User: What surface does this minibinder cover on its target, a MarR-family DNA-binding transcriptional regulator from Kibdelosporangium aridum?

Target: MAMTHAGNREPLRPHAADREFNAHALRILDGLRGFGADYTEITRRFAAHLGLHSTDAAALVEILYAEDQGEPLSPTQLSERLALTTGATTNLLNRLERQGHIERSREHVDRRKVTIRTSDQIEEPAREFFGAFSSQMEELVSAYEPEELERFEGFLLGLRRILRGL

Starting binder: SDQDEKHVMNFLASLMAFKMIQKIEYAREELEENEDTEDAEALREKIAELKAILQAAYDILESLKDDVPVDEDLLAEAEEVINS

The predicted pose of the binder on its target:
């Protein structure tokens, strides 16, 4: 803590070039970095669970998420999310459809509009893979008081604001 | 502080590196599946673009490794992806 009660400068302080994050701040940053690595690895593990390429698993995750939010993806939207060409995305979708993992729908009068959703075949393996997460999260958060969780939320919201401002 | 800035750069460059490695992986898998199609050249260009971004993140991490605890496994993976 920089203790300056009357606004006076402390004349004989060592000239440390920099303040440093305390040990907790450093561990928090490292934890957030590690979460990034772990999130990347979850996709690879999901692919292994399904017996698919990592790209196929990533596509299924995006499709599942969009469907769960009530906004099924078009092939163009999926291409953008995966950073693939439209042609490669079409081939990926054809592969997933042949494997029975997805269905494409042209339920509009405009038959050029296609939406993508997962088949029932994929729902059960996905539930198996992610199934304990909710109860593990409930157990984790139960170790904290509401006021502590509120401070964590505030920190995360602040971090997200900083990152979005870059 | 200068040291805090290095920790922040380590954090940001690491996240960028993880993301670029993942995107390159996806593009390479699809290039393999589409190597005889019109899309192969577009995928090669995408991979080159992603590798340039990964190289920038790698250079930042490499410059920091004597000053902050950089993830050595990440550095090794990034180098392998860039050179492969």
């Amino acid at each position: 803590m920089a203790m300056t009660h009357a606004g006076n400068r402390e004349p004989l302080r060592p000239h440390a070039a920099d303040r440093e994050f305390n040990a907790h701040a450093l561990r928090i940053l490292d934890g957030l970095r590690g979460f990034g690595a772990d999130y990347t690895e979850i996709t690879r593990r999901f692919a292994a669970h399904l017996g698919l390429h990592s790209t196929d698993a990533a596509a299924l995750v995006e499709i599942l998420y969009a469907e769960d939010q009530g906004e099924p993806l078009s092939p163009t939207q999926l291409s953008e999310r995966l950073a693939l060409t439209t042609g490669a995305t079409t081939n990926l979708l054809n592969r997933l459809e042949r494997q029975g993992h997805i269905e494409r729908s042209r339920e509009h009068v405009d038959r050029r509009k296609v939406t993508i959703r997962t088949s029932d075949q994929i729902e059960e393996p996905a539930r198996e893979f992610f199934g304990a997460f909710s109860s593990q999260m409930e157990e984790l958060v139960s170790a904290y008081e509401p006021e502590e969780l509120e401070r964590f939320e505030g920190f995360l919201l602040g971090l997200r604001r900083i990152l979005r401002g870059l | 502080s200068d040291q805090d800035e290095k920790h922040v750069m380590n954090f940001l460059a690491s996240l960028m590196a993880f993301k670029m490695i993942q995107k390159i992986e996806y593009a390479r898998e699809e290039l393999e599946e589409n190597e005889d199609t019109e899309d192969a050249e577009a995928l090669r260009e995408k991979i080159a673009e992603l590798k340039a971004i990964l190289q920038a993140a790698y250079d930042i991490l490499e410059s920091l490794k004597d000053d902050v605890p950089v993830d050595e496994d990440l550095l090794a993976e990034a180098e392998e992806v860039i050179n492969s």

Reply: The binder's long first helix runs from a hydrophobic patch around target Phe21 and Leu29, past Arg33 and Arg44, to Thr55 and Leu84. All structures and outcomes here are computed, not measured. Each round is compared with the baseline, the best design so far, and its edits are dropped unless I say otherwise.

User: Does binder Leu15Ile/Glu25Arg/Thr37Asn favour or disfavour binding?

Reply: It disfavours predicted binding, and no reliable pose emerges. Binder Glu25 normally forms a salt bridge with target Arg44 and a hydrogen bond with Ser54. Arginine there could repel Arg44, though the edits aren't separated.

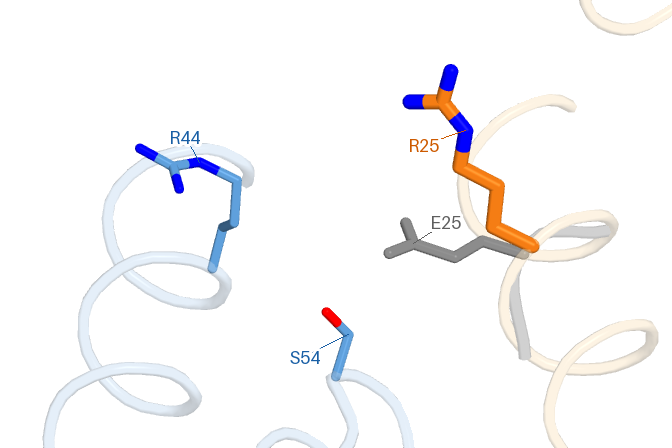
Binder Glu25Arg near target Arg44 and Ser54, with the old side chain gray, the new one orange and target residues blue. Only one of the repeated predictions is pictured each time, with dashes for its possible hydrogen bonds; the text follows the consensus of the predictions, so the two can differ.

User: I need at least baseline binding. Does Gln3Asp/Gln22Asn/Ala42Leu clear that bar?

Reply: No, it is predicted to fall short. Binder Asn22 gains hydrogen bonds to target Thr40 and Arg44, and Leu42 packs against target Thr85. However, binder position 3 swaps packing on target Glu20 for a like-charge encounter, which may outweigh those gains.

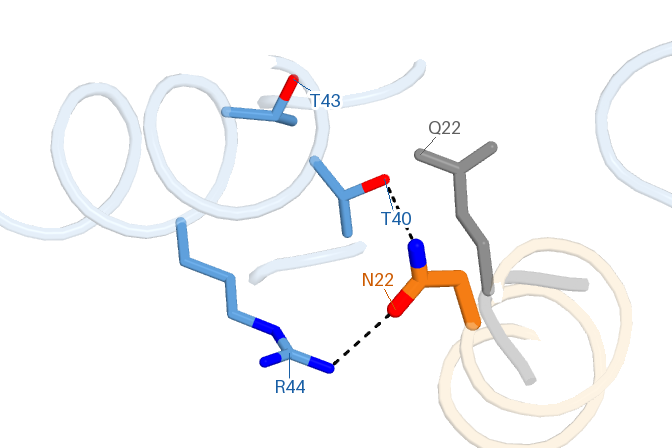
Binder Gln22Asn near target Thr40, Thr43 and Arg44.

User: Does Ser14Leu/Glu77Lys leave binding unchanged?

Reply: No, predicted binding drops sharply, leaving the placement uncertain. Leucine may crowd target Arg33, where the small serine rests, while lysine removes the acid that pairs with target Arg44.

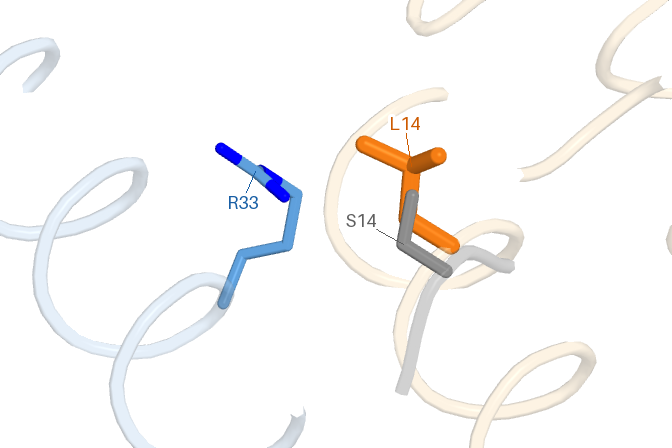
Binder Ser14Leu near target Arg33.

User: Any binding penalty from Tyr26Arg/Glu29His?

Reply: Yes, a large predicted penalty, with no dependable pose. In the baseline, binder Tyr26 lies against target Ser54, Thr55 and Ala58, while Glu29 hydrogen-bonds to Ser54 and Thr55. That snug, uncharged site may suit arginine poorly.

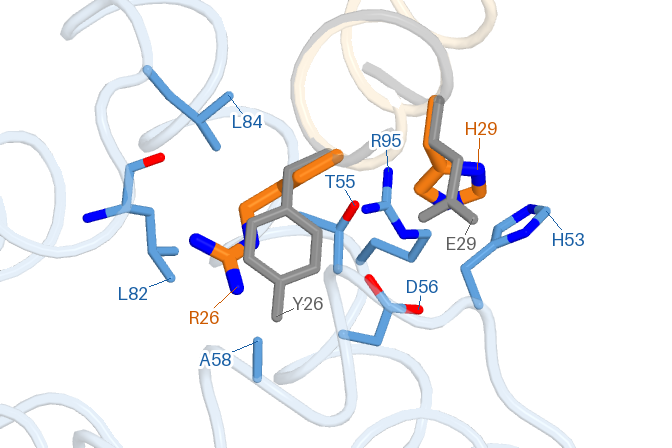
Binder Tyr26Arg/Glu29His, overlaid on the baseline pose, near target His53, Thr55 and Ala58.

User: Does Phe11Ser/Ser14Asn/Lys46Ile weaken or strengthen the grip?

Reply: It greatly weakens the modelled grip, and the pose becomes unreliable. Binder Phe11 covers target Leu29, Leu32 and Arg33, a hydrophobic contact that serine cannot plausibly replace. The accompanying edits may also contribute.

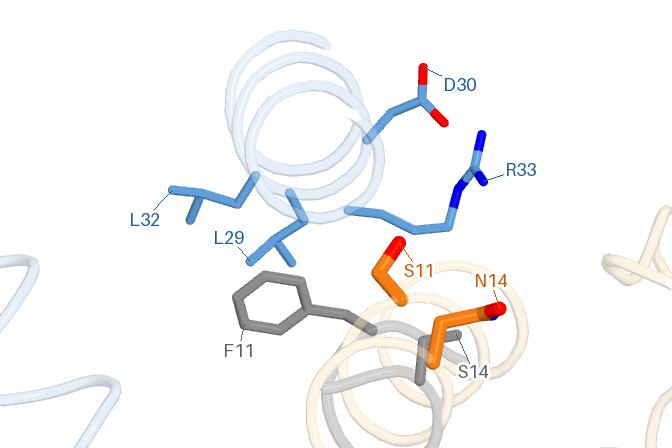
Binder Phe11Ser/Ser14Asn near target Leu29, Leu32 and Arg33.

User: Is binding gained or reduced with Glu30Leu/Lys46Ile?

Reply: Much reduced in the prediction, without a trustworthy pose. Binder Glu30 sits against target Thr55, Leu84 and Leu92 and pairs with Arg95. Branched leucine may fit badly there, but Lys46Ile, shared with the previous round, could also be responsible.

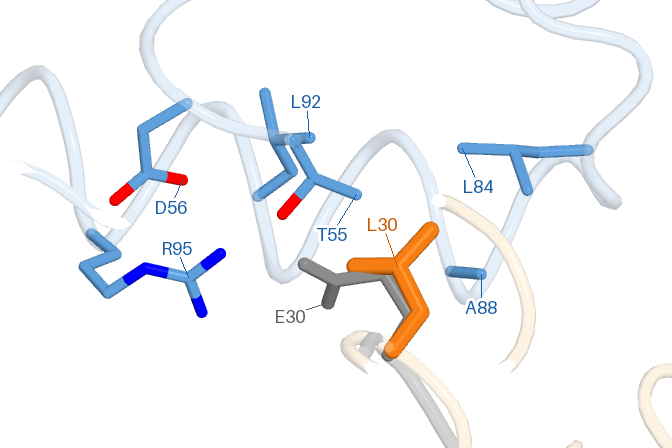
Binder Glu30Leu near target Thr55, Leu84, Leu92 and Arg95.

User: Comment on whether Tyr26Asn/Glu29Asn favours or disfavours binding.

Reply: The prediction disfavours it and settles on no clear pose. Small, polar asparagine probably cannot reproduce the tyrosine's packing against target Ser54, Thr55 and Ala58.

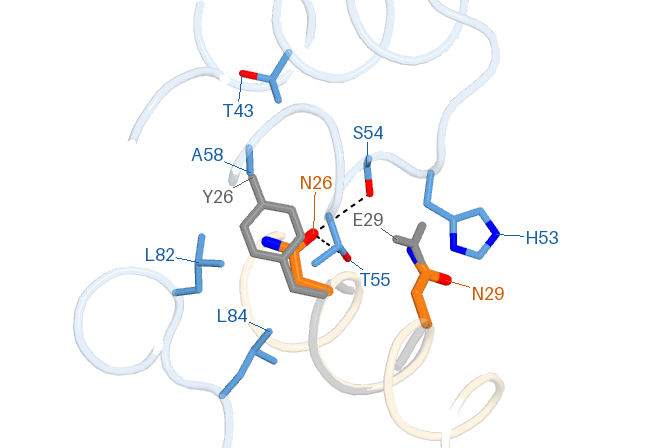
Binder Tyr26Asn/Glu29Asn near target Ser54, Thr55 and Ala58.

User: Is Lys23Tyr/Glu30Met/Thr37Leu at least as good as the baseline?

Reply: Yes, it is predicted to be far better, and becomes the baseline. Binder Tyr23 keeps lysine's contact with target Ala83, adding Leu82 and a hydrogen bond to the Arg81 backbone. Binder Met30 gives up the salt bridge with target Arg95, but escapes repulsion from Asp56 and extends its packing to Ala88 and Asn91. A flexible, nonpolar chain seems to suit this pocket, though the credit cannot be divided. Binder Leu37 makes no stable contact.

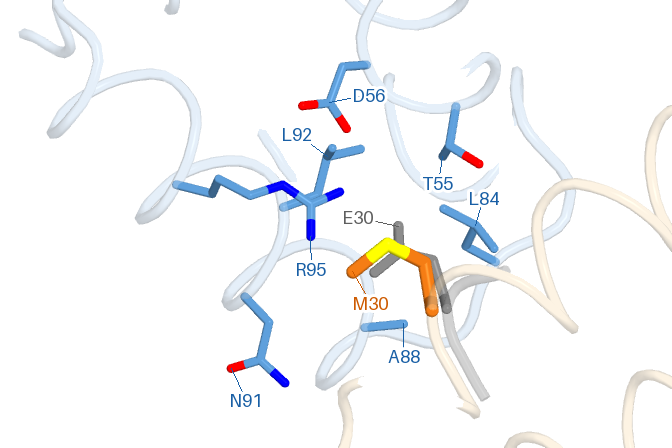
Binder Glu30Met near target Thr55, Asp56, Leu84, Ala88, Asn91 and Leu92.

User: Does binding stay the same with Glu29Gln/Met30Leu/Asn34Glu?

Reply: No, computed binding falls steeply, and no credible pose remains. Leucine at binder position 30 again accompanies a large loss, suggesting that the pocket around target Leu84 and Leu92 needs the right shape as well as hydrophobicity. The other edits cloud that inference.

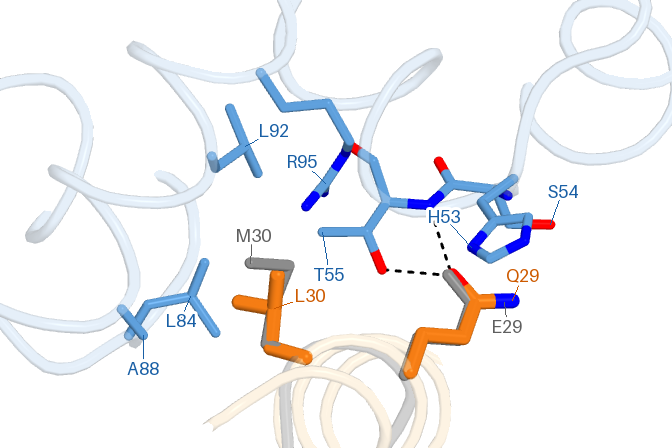
Binder Met30Leu/Glu29Gln near target Thr55, Leu84 and Leu92.

User: Is there a penalty for Tyr26Asp/Glu33Leu?

Reply: Yes, a predicted penalty. Binder Asp26 hydrogen-bonds to target Thr55 but loses tyrosine's packing on Ser54, Ala58 and Leu82. Binder Leu33 settles against target His53, apparently too little compensation.

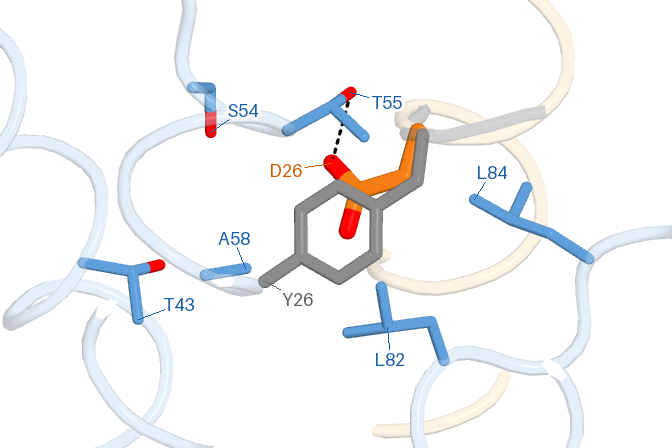
Binder Tyr26Asp near target Ser54, Thr55, Ala58 and Leu82.

User: Is the grip weaker or stronger with His7Asn/Tyr23Arg?

Reply: Weaker, as modelled. Binder Asn7 still touches target Leu26, but Arg23 keeps only target Ala83, losing Leu82 and the hydrogen bond to the Arg81 backbone. The aromatic ring probably covers this stretch better.

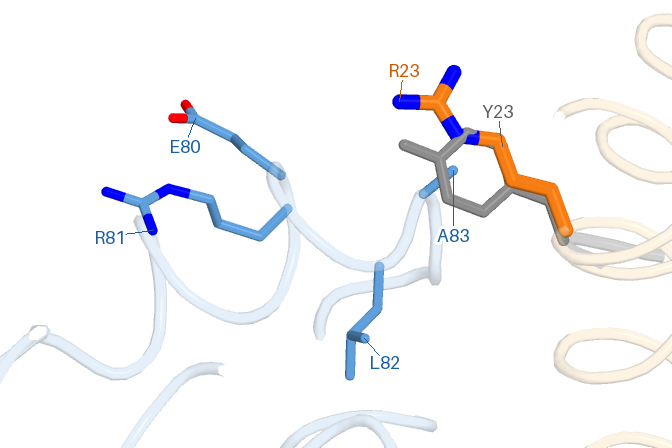
Binder Tyr23Arg near target Arg81, Leu82 and Ala83.

User: Does Leu12Phe/Glu29Arg gain or reduce binding?

Reply: It reduces predicted binding. Binder Phe12 packs more fully against target Leu163 and Leu166, but Arg29 trades glutamate's hydrogen bonds with target Thr55 for contact with His53. Neighbouring binder Tyr26 and Met30 also lose some packing, so the long, positive side chain may disturb this region.

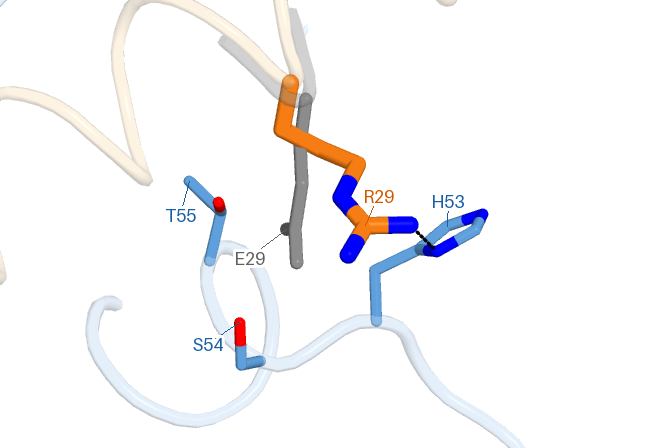
Binder Glu29Arg near target His53, Ser54 and Thr55.

User: Does Tyr26Phe/Ala27Phe favour binding or disfavour it?

Reply: It strongly disfavours computed binding, with no convincing pose. Binder position 26 loses only a hydroxyl, whereas position 27, which grazes target Leu84, gains a whole ring. Crowding there is the likelier cause.

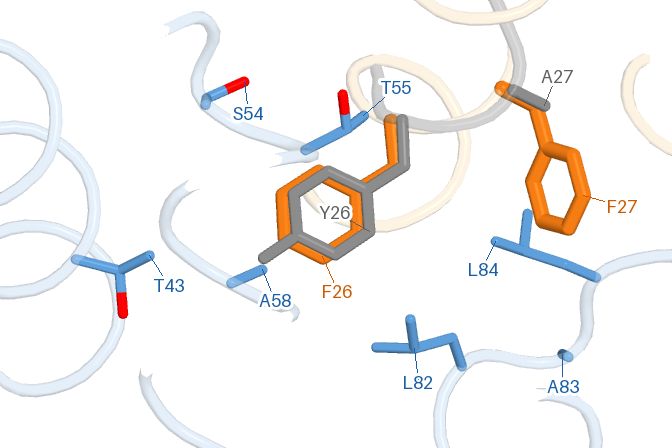
Binder Tyr26Phe/Ala27Phe near target Thr55, Leu82 and Leu84.

User: Does Glu29Ala/Leu50Ile meet the baseline's standard?

Reply: Yes, it is predicted to roughly match it, so the baseline stays. Binder Ala29 loses the hydrogen bonds to target Thr55, and Ile50, like leucine, only brushes target Ala83. Those bonds appear dispensable, although new ones from binder Asn34 and Asp39 may compensate.

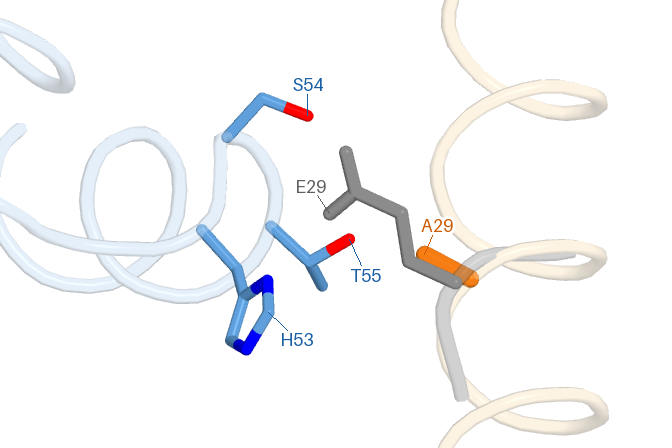
Binder Glu29Ala near target His53, Ser54 and Thr55.

User: Is binding unchanged by Glu25Leu/Ala27Trp?

Reply: No, predicted binding goes far down, and the placement is unresolved. Leucine cannot form a salt bridge with target Arg44, and tryptophan again puts bulk beside target Leu84. Either could account for the loss.

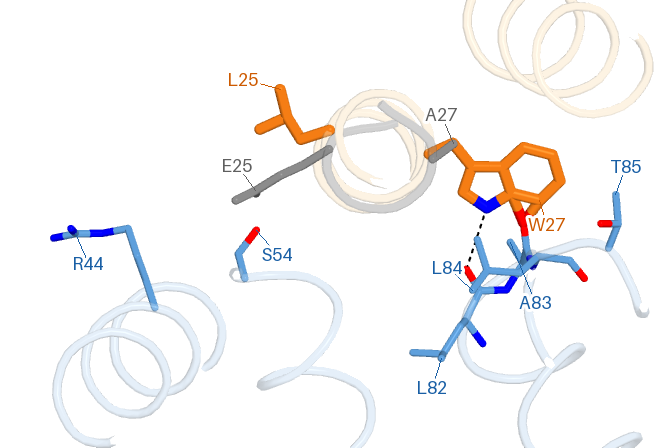
Binder Ala27Trp/Glu25Leu near target Arg44, Ser54 and Leu84.

User: Does Tyr26Leu/Glu33Asp carry a penalty?

Reply: None is predicted, and no real bonus, so the baseline stands. Binder Leu26 loses target Leu82 but retains Ser54, Thr55 and Ala58, while binder Asp33 hydrogen-bonds to target His53. Position 26 seems to need nonpolar packing more than a ring.

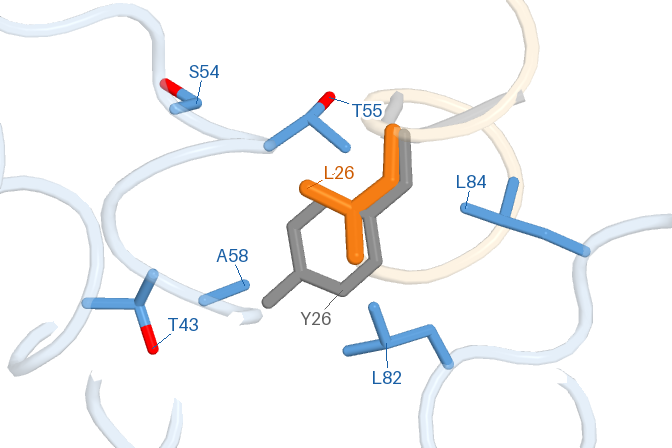
Binder Tyr26Leu near target Ser54, Thr55, Ala58 and Leu82.

User: Does Ile24Thr/Leu50Tyr loosen or tighten the grip?

Reply: It tightens the predicted grip and becomes the baseline. Where leucine only skims target Ala83, binder Tyr50 packs against it and hydrogen-bonds to its backbone, plausibly through greater reach and a hydroxyl. Binder position 24 has no lasting contact either way. Elsewhere, binder Asp39 gains hydrogen bonds to target Thr85 and Ala88, while Tyr23 loses its bond to target Arg81.

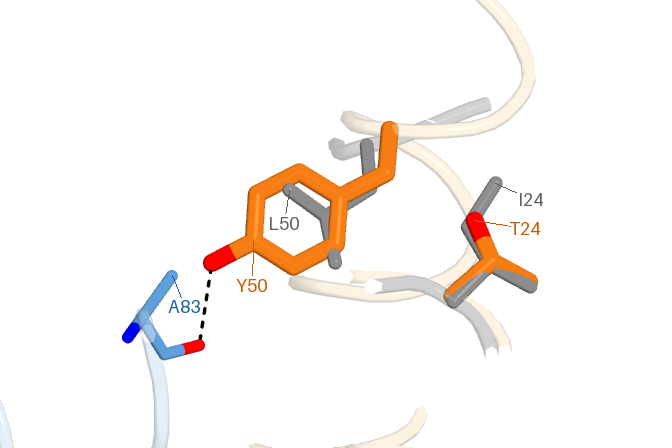
Binder Leu50Tyr/Ile24Thr with target Ala83.

User: Is binding gained or reduced with Glu33Ser/Ala42Glu?

Reply: Gained, in the prediction, and both edits are kept. Binder Ser33 replaces a salt bridge to target Arg95 with a hydrogen bond, and the longer Glu42 packs against target Thr85. Binder Glu29 and Asn34 gain hydrogen bonds to target His53 and Asn91 respectively, so the smaller serine may let its neighbours settle.

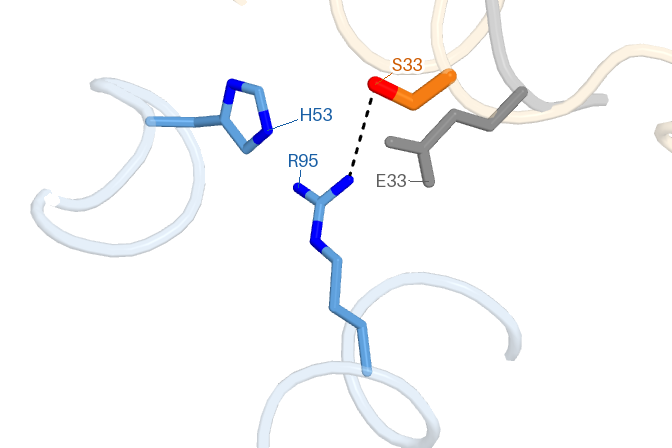
Binder Glu33Ser near target His53 and Arg95.

User: Which design is best overall?

Reply: This last one, carrying Lys23Tyr/Ile24Thr/Glu30Met/Glu33Ser/Thr37Leu/Ala42Glu/Leu50Tyr. It is predicted to bind far better than the start, with a confidently modelled interface.

Final binder: SDQDEKHVMNFLASLMAFKMIQYTEYAREMLESNEDLEDAEELREKIAEYKAILQAAYDILESLKDDVPVDEDLLAEAEEVINS

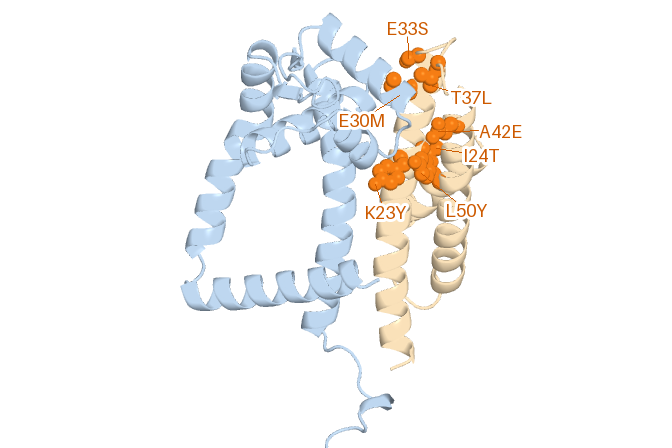
The final complex, with the target pale blue, the binder pale orange and side chains that differ from the start as orange spheres.

User: What does this target want from a binder?

Reply: The predictions favour nonpolar packing along the first helix: binder Phe11 on target Leu29 and Leu32, tyrosine or leucine at binder position 26 against target Thr55 and Ala58, and flexible Met30 against target Leu84 and Leu92. They also favour tyrosines at binder positions 23 and 50 around target Ala83, and acids at 25 and 77 facing target Arg44. Near target Arg95, a small polar residue suits binder position 33, while binder Asp39 and Glu42 engage target Thr85. Position 29 accepts glutamate or alanine.

Because the edits come in groups, the cautions are inferences. On the binder, the predictions argue against positive charge facing target Arg44, an acid at position 3, extra bulk at 14 or 27, short polar or charged residues at 26, arginine at 29 and leucine at 30.